A nanobody against KstR2, mutation by mutation

KstR2 from Micrococcaceae is a transcriptional repressor of the helix-turn-helix type. The site considered here spans its N-terminal region and a second helical stretch with an adjoining loop.

The target sequence: MAIRGSYAKGIAKRAEILDVALEVFATEGYRGTSLRKVASLCNLSLAGVMHYFESKEDLLVQILRRRDDANTIAGTTEEQEDAFAAALGRGPSEPGLVALYVTMAAAAANPEHPAAAYFQERNAKLMELSVDSYYKDKHQPGAEELDYFRAMARVILAAADGLQLRWLVDPSVDVAGDIKLLTKATRESMSLKLKQWAPASE

The starting binder, a 118-residue nanobody: EVQLVESGGGLVQPGRSLTLSCAASGFTFGSNAMGWYRQAPGKQRELVAAIDGDYKVYVDSVKGRFTISRDNAKNSIYLQMNSLRPEDTALYYCARISRRLSDQDMVWGQGTQVTVSS

Co-folded model of the target and the binder:
């Protein structure tokens, strides 16, 4: 049976490294010693871990991709929104992953850093999910309405990043609660705008 | 219960394209490596492509022609098969890849037939 080819062993070991890294970073934070602990727990040298990744920077980004994948659920629009809110609420229990996220968000400003592609893809995917979810069972929006919705969704996405940064400085910040407040306000704004754009039929 | 359901197989002429889909249920999809395997008559089941997060691997015979992708929001993986050859004729299986690579830990779909002939 060909199940155990070298490709399959490589993907399985890489998956183990990322799962262990999520666990270690959640409890111990983003530090160089954290990668040595990941290697030890995987029964590898640090060089052995790095064999599976293009660079240290790539590995750090892949940890964030793994976190995103673990937080993604299939379901209705409401269920997906609840999953995003739940993920933000888990930040206080995973402070090392919040710090990693914020660090990589800042690093993404350099287009040669692996975080740049990650955040471009992530933000585009989240934007399209928001549009698809909001308009699933509604009239198709015109260009002005869609532009307004995308701007509101962009503000929410940016606020989530900024609130996580603020939380690292001031742990009294309620990231998930503040995002819920902002989301409610933007839904009310959309409701008012939809009355302006809705067909004037009886 | 864990289920994998493939679709998209069919009969096509050489050089044409097909897209296979696999819908998964009953487990945390996003944290699992997934793959496409194929089995031609009288031959062993072999890996075609695998994906974990954004990391992708392909066997040499399909590199450049096949593309694996996933959509965690739909609990689905896909195999885009371009420039199909008669040698690609097989029953194609979706699989959840076990970290230990044992038959007991692998989860398989029922398969979808791809036939490439004139």

The structures, and every verdict on whether binding rises, falls or holds, are computed rather than measured. Numbering runs sequentially along each chain, without an antibody scheme. Target residues are always identified as such, and all others belong to the binder.

In the starting model, CDR2 residues A50, D52 and Y55 surround target I11, while V57 and V59 rest against target Y7. D52 and D54 form salt bridges with target R66 and R65, respectively, and R99 in CDR3 pairs with target D19. Each round mutates the best design so far, called the template.

Round 1 tries S102D in CDR3, where the serine only brushes target R4. Is this predicted to help or harm binding?

Result: Neither, really, and the template stays. The aspartate finds no steady partner. R99 gains packing against target D19, while L101 loses its packing against target R4, A8 and K9. Placing an acid near an arginine does not guarantee a salt bridge.

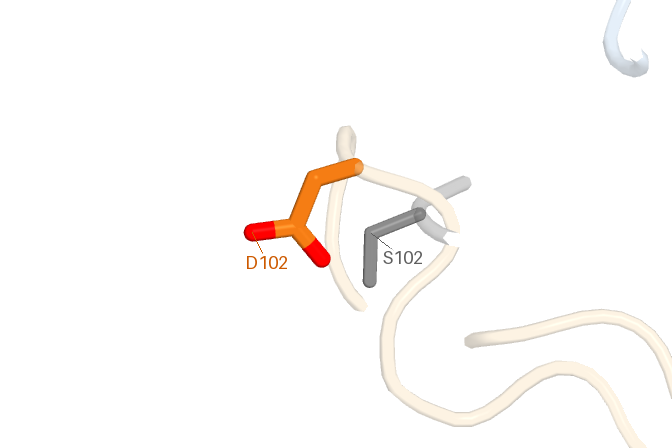
S102D with the old binder laid onto the new pose, the old side chain gray and the new one orange; target residues, otherwise blue, are too distant to draw. The close-ups each come from a single predicted structure, whose polar contacts are dashed; the text follows the consensus of the predictions, so the two can differ.

Round 2 combines I51V and V57Y in CDR2. I51 grazes target I11, and V57 sits against target Y7. Does predicted binding go down?

Result: Yes, it goes down, so neither is kept. The variant cannot be placed reliably on the target, which leaves its contacts unknown and the blame unassigned.

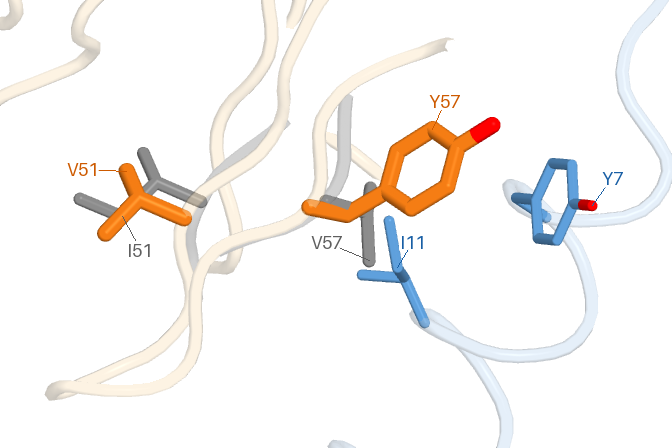
I51V and V57Y, with target Y7 and I11.

Round 3 makes V57F alone, swapping the valine beside target Y7 for an aromatic ring. Is this variant predicted to bind more strongly?

Result: No, it appears to bind more weakly, and it is dropped. Its pose is uncertain, but the loss belongs to a single mutation. A ring may be too bulky here, which could also explain the previous round.

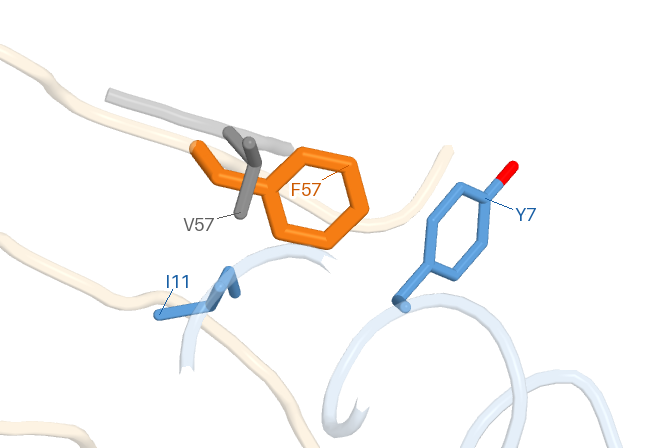
V57F, with target Y7 and I11.

Round 4 brings together I51Y and Y58E in CDR2 and S98G in CDR3. The original residues lightly touch target I11, Y7 and A12, respectively. How does modelled recognition of the target change?

Result: Recognition worsens, and the template holds. No dependable pose emerges, and such faint original contacts explain little. These residues may matter more for the nanobody's own shape.

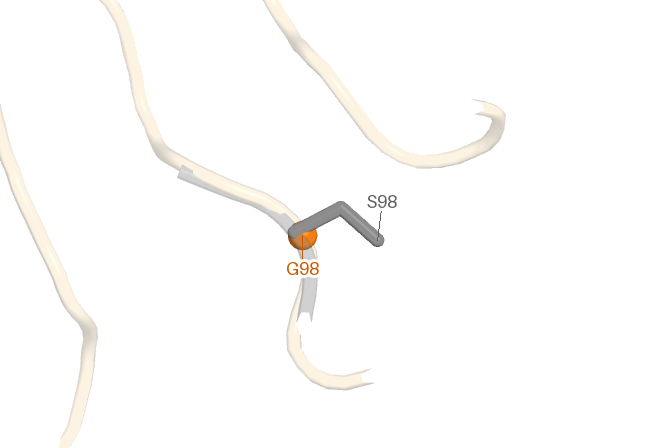
S98G, with the variant laid onto the earlier pose and no target residue close enough to draw.

Round 5 pairs D52R with L101D. D52 lies against target I11 and bridges to target R66. L101, in CDR3, contacts target R4, A8 and K9, with a backbone hydrogen bond to that arginine. Does the pair weaken or strengthen the predicted association?

Result: It weakens it, and both are discarded. The binding geometry is unresolved, but reversing a charge beside target R66 plausibly turns attraction into repulsion. Losing the leucine could also contribute.

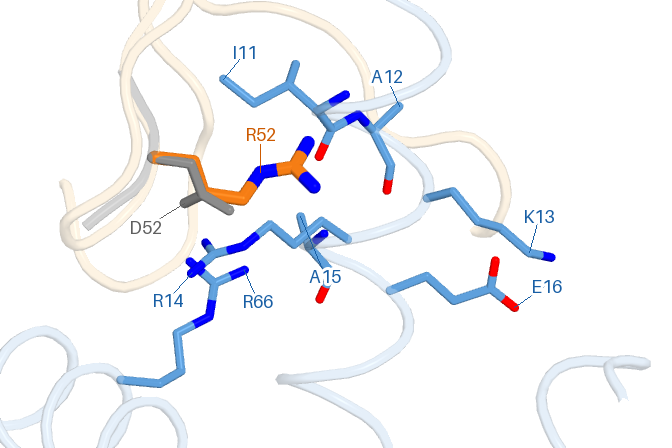
D52R laid onto the earlier pose, with target I11, R14 and R66 among the residues drawn.

Round 6 gives side chains to two glycines, with G30R in CDR1 and G53S in CDR2. Both glycines skim target D69, and G30 also skims target R66. Should we expect this to help or harm binding?

Result: It harms predicted binding, so the template is unchanged. With no trustworthy pose, contacts cannot tell us which mutation is responsible.

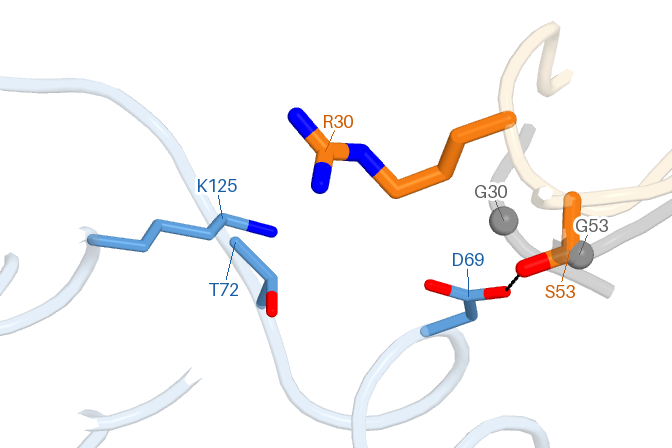
G30R and G53S, with target D69, T72 and K125.

Round 7 makes G53T alone, at the CDR2 glycine that just reaches target D69. Does computed binding fall?

Result: No, it rises, and G53T joins the template. The threonine hydrogen-bonds to target R14 and Q62 and nestles against target R65 and R66. Neighbouring D52 gains a backbone hydrogen bond to target R14. Threonine seems to fill a polar gap, offering both a hydroxyl and a methyl group. Serine has the hydroxyl too, so round 6 may have suffered from the missing methyl or from G30R.

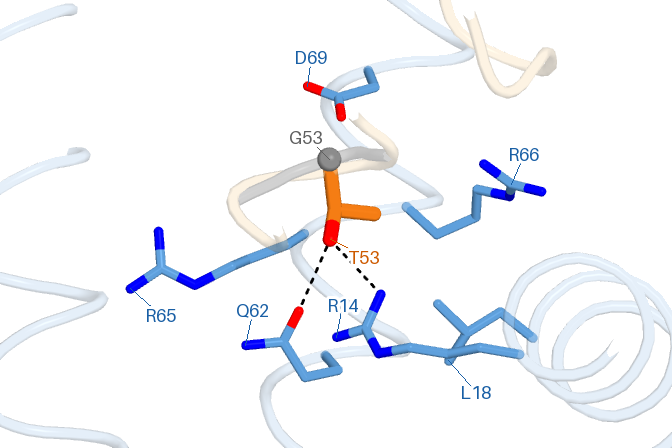
G53T, with target R14, L18, Q62, R65, R66 and D69.

Round 8 tests D54E and Y58W in CDR2. D54 now hydrogen-bonds to target Q62 as well as pairing with target R65, while Y58 has only a glancing contact with target Y7. Is stronger binding predicted?

Result: No, it appears far weaker, and the pair is set aside. The model cannot settle on a pose. Glutamate preserves the charge, so its extra length or the bulk of tryptophan is the likelier problem.

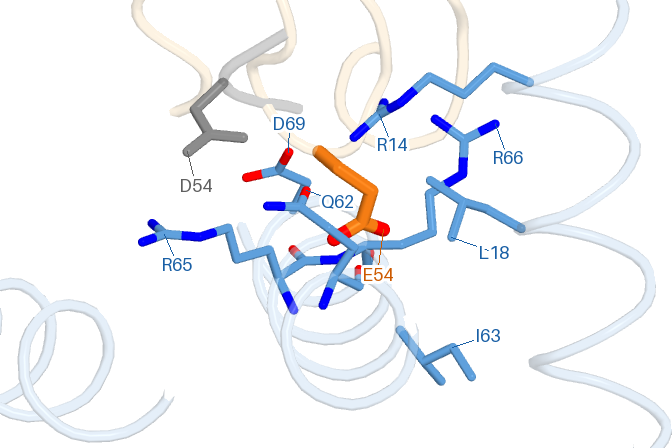
D54E laid onto the earlier pose, with target residues including Q62, R65 and R66.

Round 9 combines S31L in CDR1 with V59A in CDR2. S31 lies at the fringe of target D19, R66 and A70, and V59 leans on target Y7. What happens to predicted recognition?

Result: It worsens sharply, and the template stays. There is no reliable complex to inspect. Alanine may give up useful contact with target Y7, or leucine may fit poorly beside charged residues.

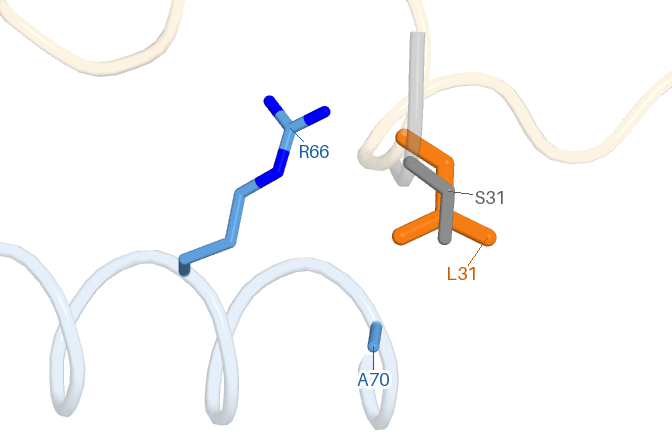
S31L, with target R66 and A70.

Round 10 makes A50S, Y55G and L101N. A50 and Y55 cover target I11, Y55 also meets target R14, and L101 lies along target R4, A8, K9 and A12. Is the modelled association weaker or stronger?

Result: Much weaker, so none is kept. The pose is uncertain, but every mutation here removes nonpolar surface or adds polarity. Poorer cover for target I11 is one reasonable explanation.

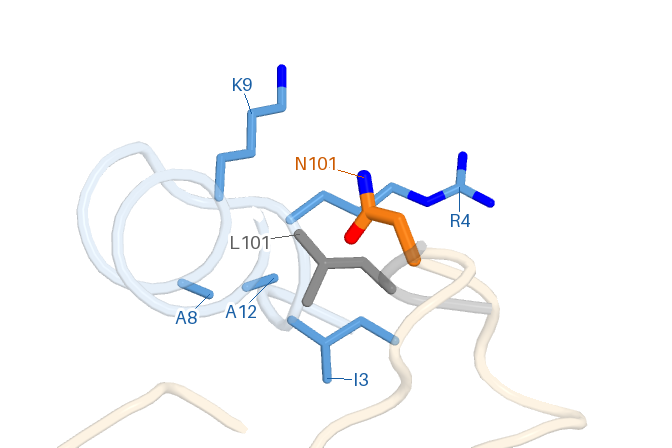
L101N laid onto the earlier pose, with target I3, R4, A8, K9 and A12.

Round 11 changes CDR1 with G30Q and N32Y. Both original residues brush target R66, and G30 also borders target D69 and A70. Does the pair help or harm binding in the model?

Result: It harms it considerably and is dropped. No convincing pose is found, and the slight original contacts do not account for so large a loss.

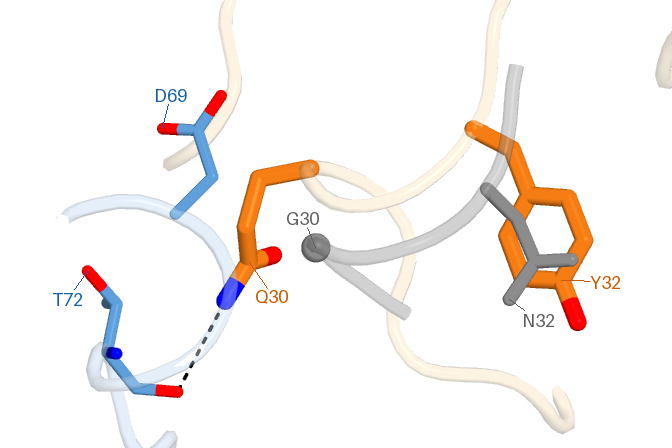
G30Q and N32Y, with target D69 and T72.

Round 12 pairs N32Y with R100S in CDR3. N32 grazes target R66, and R100 has no lasting target contact. Does predicted binding drop?

Result: No, it climbs a long way, and both enter the template. The contacts do not explain why. Y32 has no steady partner, and S100 scarcely reaches target R4. The model even loses the hydrogen bond from T53 to target R14, and the packing of Y37 on target I3 and A73 on target Q80. Removing a positive charge near the target's basic N-terminal region may help. Since N32Y appears in both rounds, suspicion for round 11 shifts toward G30Q.

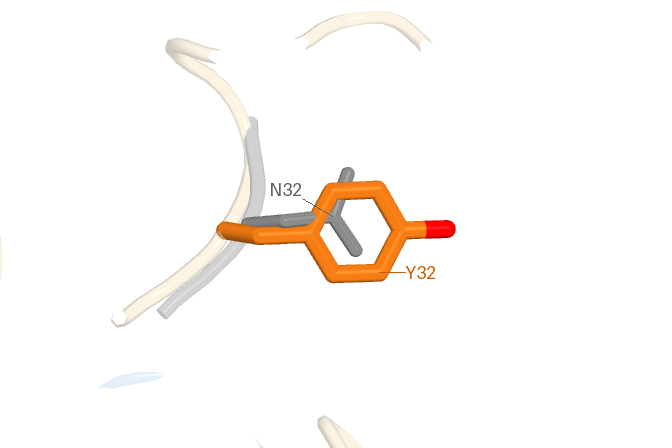
N32Y, with no target residue close enough to draw.

Round 13 tries V57L, R99G and D103S. V57 adjoins target Y7, while in CDR3, R99 forms a salt bridge with target D19 and D103 forms one with target R4. Is this variant expected to bind more tightly?

Result: No, it appears to bind far more weakly, and the template holds. Its placement is unclear, but glycine and serine cannot replace those salt bridges. Leucine may also crowd position 57, as suspected for the aromatic rings.

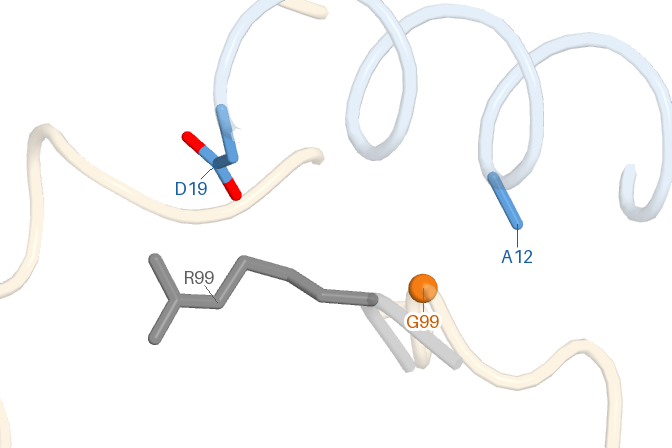
R99G, with target A12 and D19.

Round 14 makes A50V and D54N in CDR2. A50 touches target I11, and D54 has its hydrogen bond to target Q62 and salt bridge with target R65. How is computed recognition affected?

Result: It becomes much worse, and neither is retained. V50 still meets target I11, and N54 hydrogen-bonds to target Q62 and R65, but the salt bridge is gone. Although A73 regains target Q80, packing is lost between L47 and target A8, D52 and target I11, and R99 and target D19. Neutral hydrogen bonds may be a poor substitute for the charge, or valine may nudge its neighbours out of place.

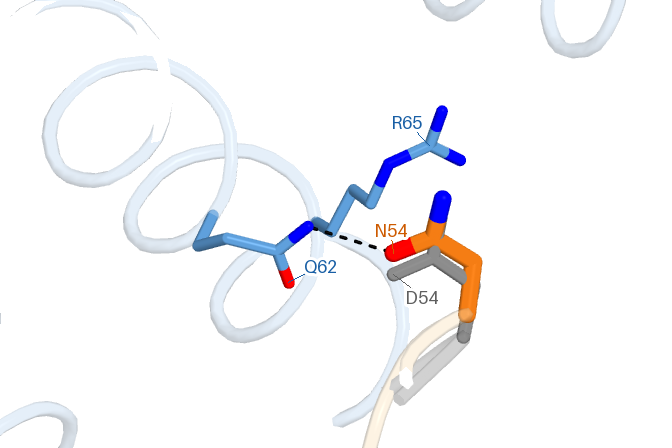
D54N, with target Q62 and R65.

Round 15 alters CDR3 with S100Q, L101D and M106E. In this template, S100 and M106 only skim target R4, and L101 just reaches target K13. Do these mutations weaken or strengthen the predicted association?

Result: They strengthen it, and all three carry forward. None of the new residues makes a steady target contact, so any explanation is indirect. A more acidic loop may suit the nearby arginines and lysines of the target. L101D being tolerated here points toward D52R as the trouble in round 5, though the template was different then.

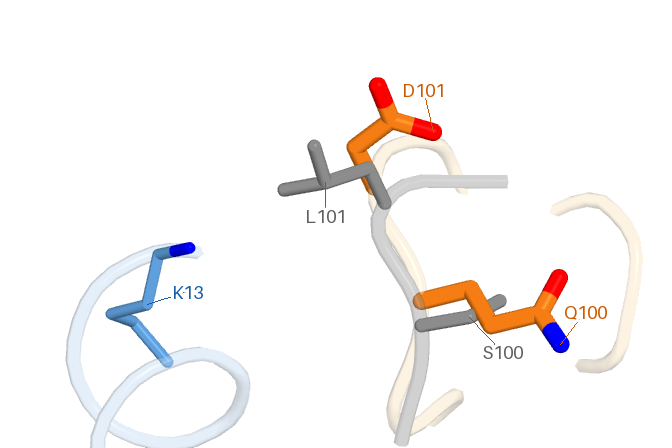
S100Q and L101D, with target K13.

Round 16 combines I51M and D54W. I51 makes marginal contact with target I11. D54 engages target Q62 and R65, but also sits near the like charge of target E121. Is the pair predicted to help or harm?

Result: It does substantial harm to modelled binding and is discarded. No clear pose emerges. Any relief from repulsion is probably outweighed by the lost salt bridge and the large ring, although I51M may share the blame.

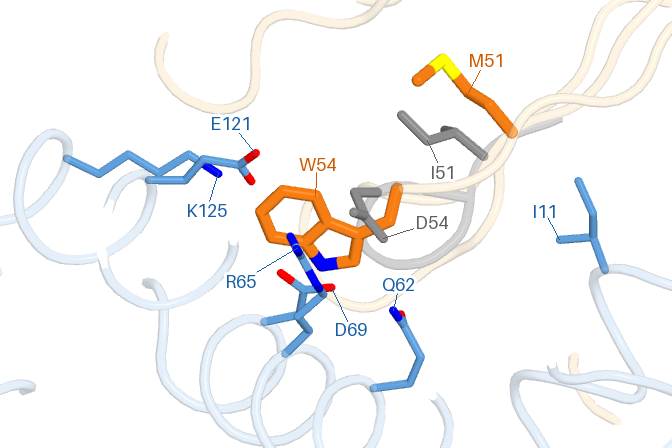
I51M and D54W, with target I11, Q62, R65, D69, E121 and K125.

Round 17 makes D101P and E106D, at two CDR3 positions with no stable target contact. Does binding decline in the prediction?

Result: No, it improves, and this becomes the template. P101 makes a backbone hydrogen bond to target R4, which also gains a salt bridge with D106 and a hydrogen bond with S98. R99 adds packing against target A15 and E16. Proline may stiffen the loop while the shorter acid positions its charge better, but their effects cannot be separated.

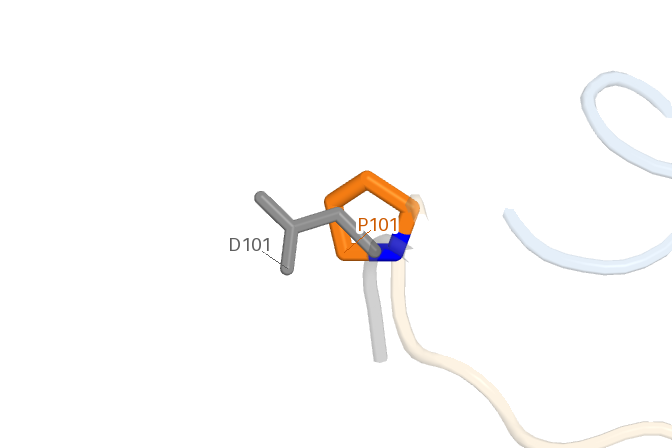
D101P, with no target residue close enough to draw.

Round 18 tests G30Y and D52V. G30 lightly touches target R66, D69 and A70. D52 rests on target I11, forms salt bridges with target R14 and R66, and has a backbone hydrogen bond to target R14. Is the variant predicted to bind more strongly?

Result: No, it appears far weaker, so the template stays. The pose is unresolved. Valine cannot pair with either arginine, and tyrosine may not fit where glycine did.

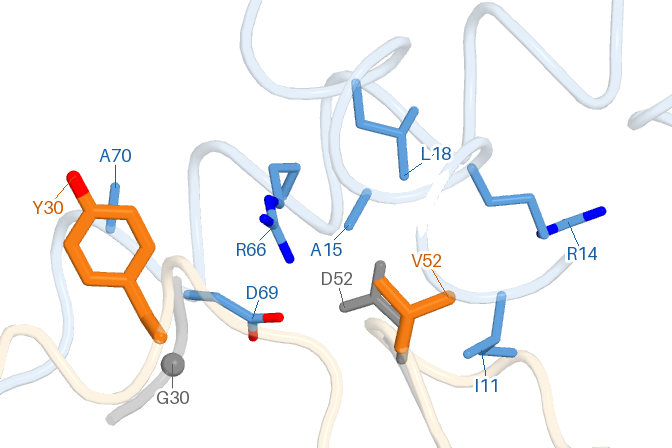
G30Y and D52V, with target residues including I11, R14, R66 and D69.

The best design overall comes from round 17. It differs from the start by N32Y, G53T, R100Q, L101P and M106D, has a confidently modelled interface, and is predicted to bind far better.

Its sequence: EVQLVESGGGLVQPGRSLTLSCAASGFTFGSYAMGWYRQAPGKQRELVAAIDTDYKVYVDSVKGRFTISRDNAKNSIYLQMNSLRPEDTALYYCARISRQPSDQDDVWGQGTQVTVSS

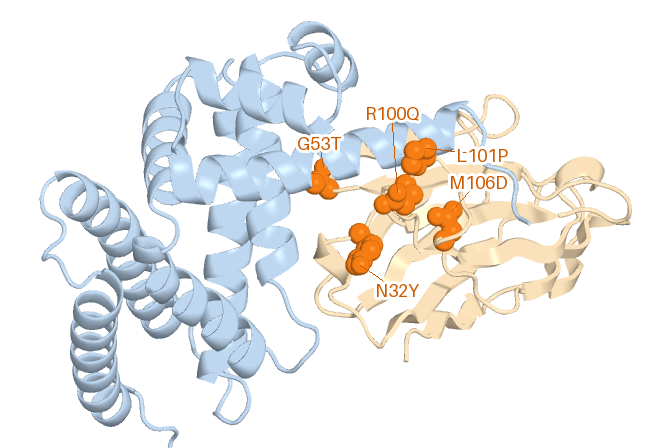
The whole final complex, with the target pale blue, the binder pale orange and side chains that differ from the start as orange spheres.

So what does KstR2 want from a binder? The predictions favor short, polar CDR2 side chains facing its arginines: aspartate at 52 for target R14 and R66, threonine at 53 for target R14 and Q62, and aspartate at 54 for target Q62 and R65. Of the gains, only the threonine's is isolated by a single mutation. Alongside these, the models favor nonpolar cover, with A33, A50, Y55 and I97 around target I11, and L47 and V59 against target Y7. Framework N72 and N75 extend the interface to target D69, T72 and A74.

In CDR3, the predictions favor keeping R99 for target D19 while making the rest of the loop less positive. Target R4 is held by S98, backbone hydrogen bonds at P101 and S102, packing from D103, and the charge of D106.

They argue against an aromatic ring at 57, where valine fares best. More tentatively, because these mutations come in combinations, they also argue against replacing G30 or I51, altering either CDR2 aspartate, removing R99, or trimming the side chains that cover target Y7 and I11.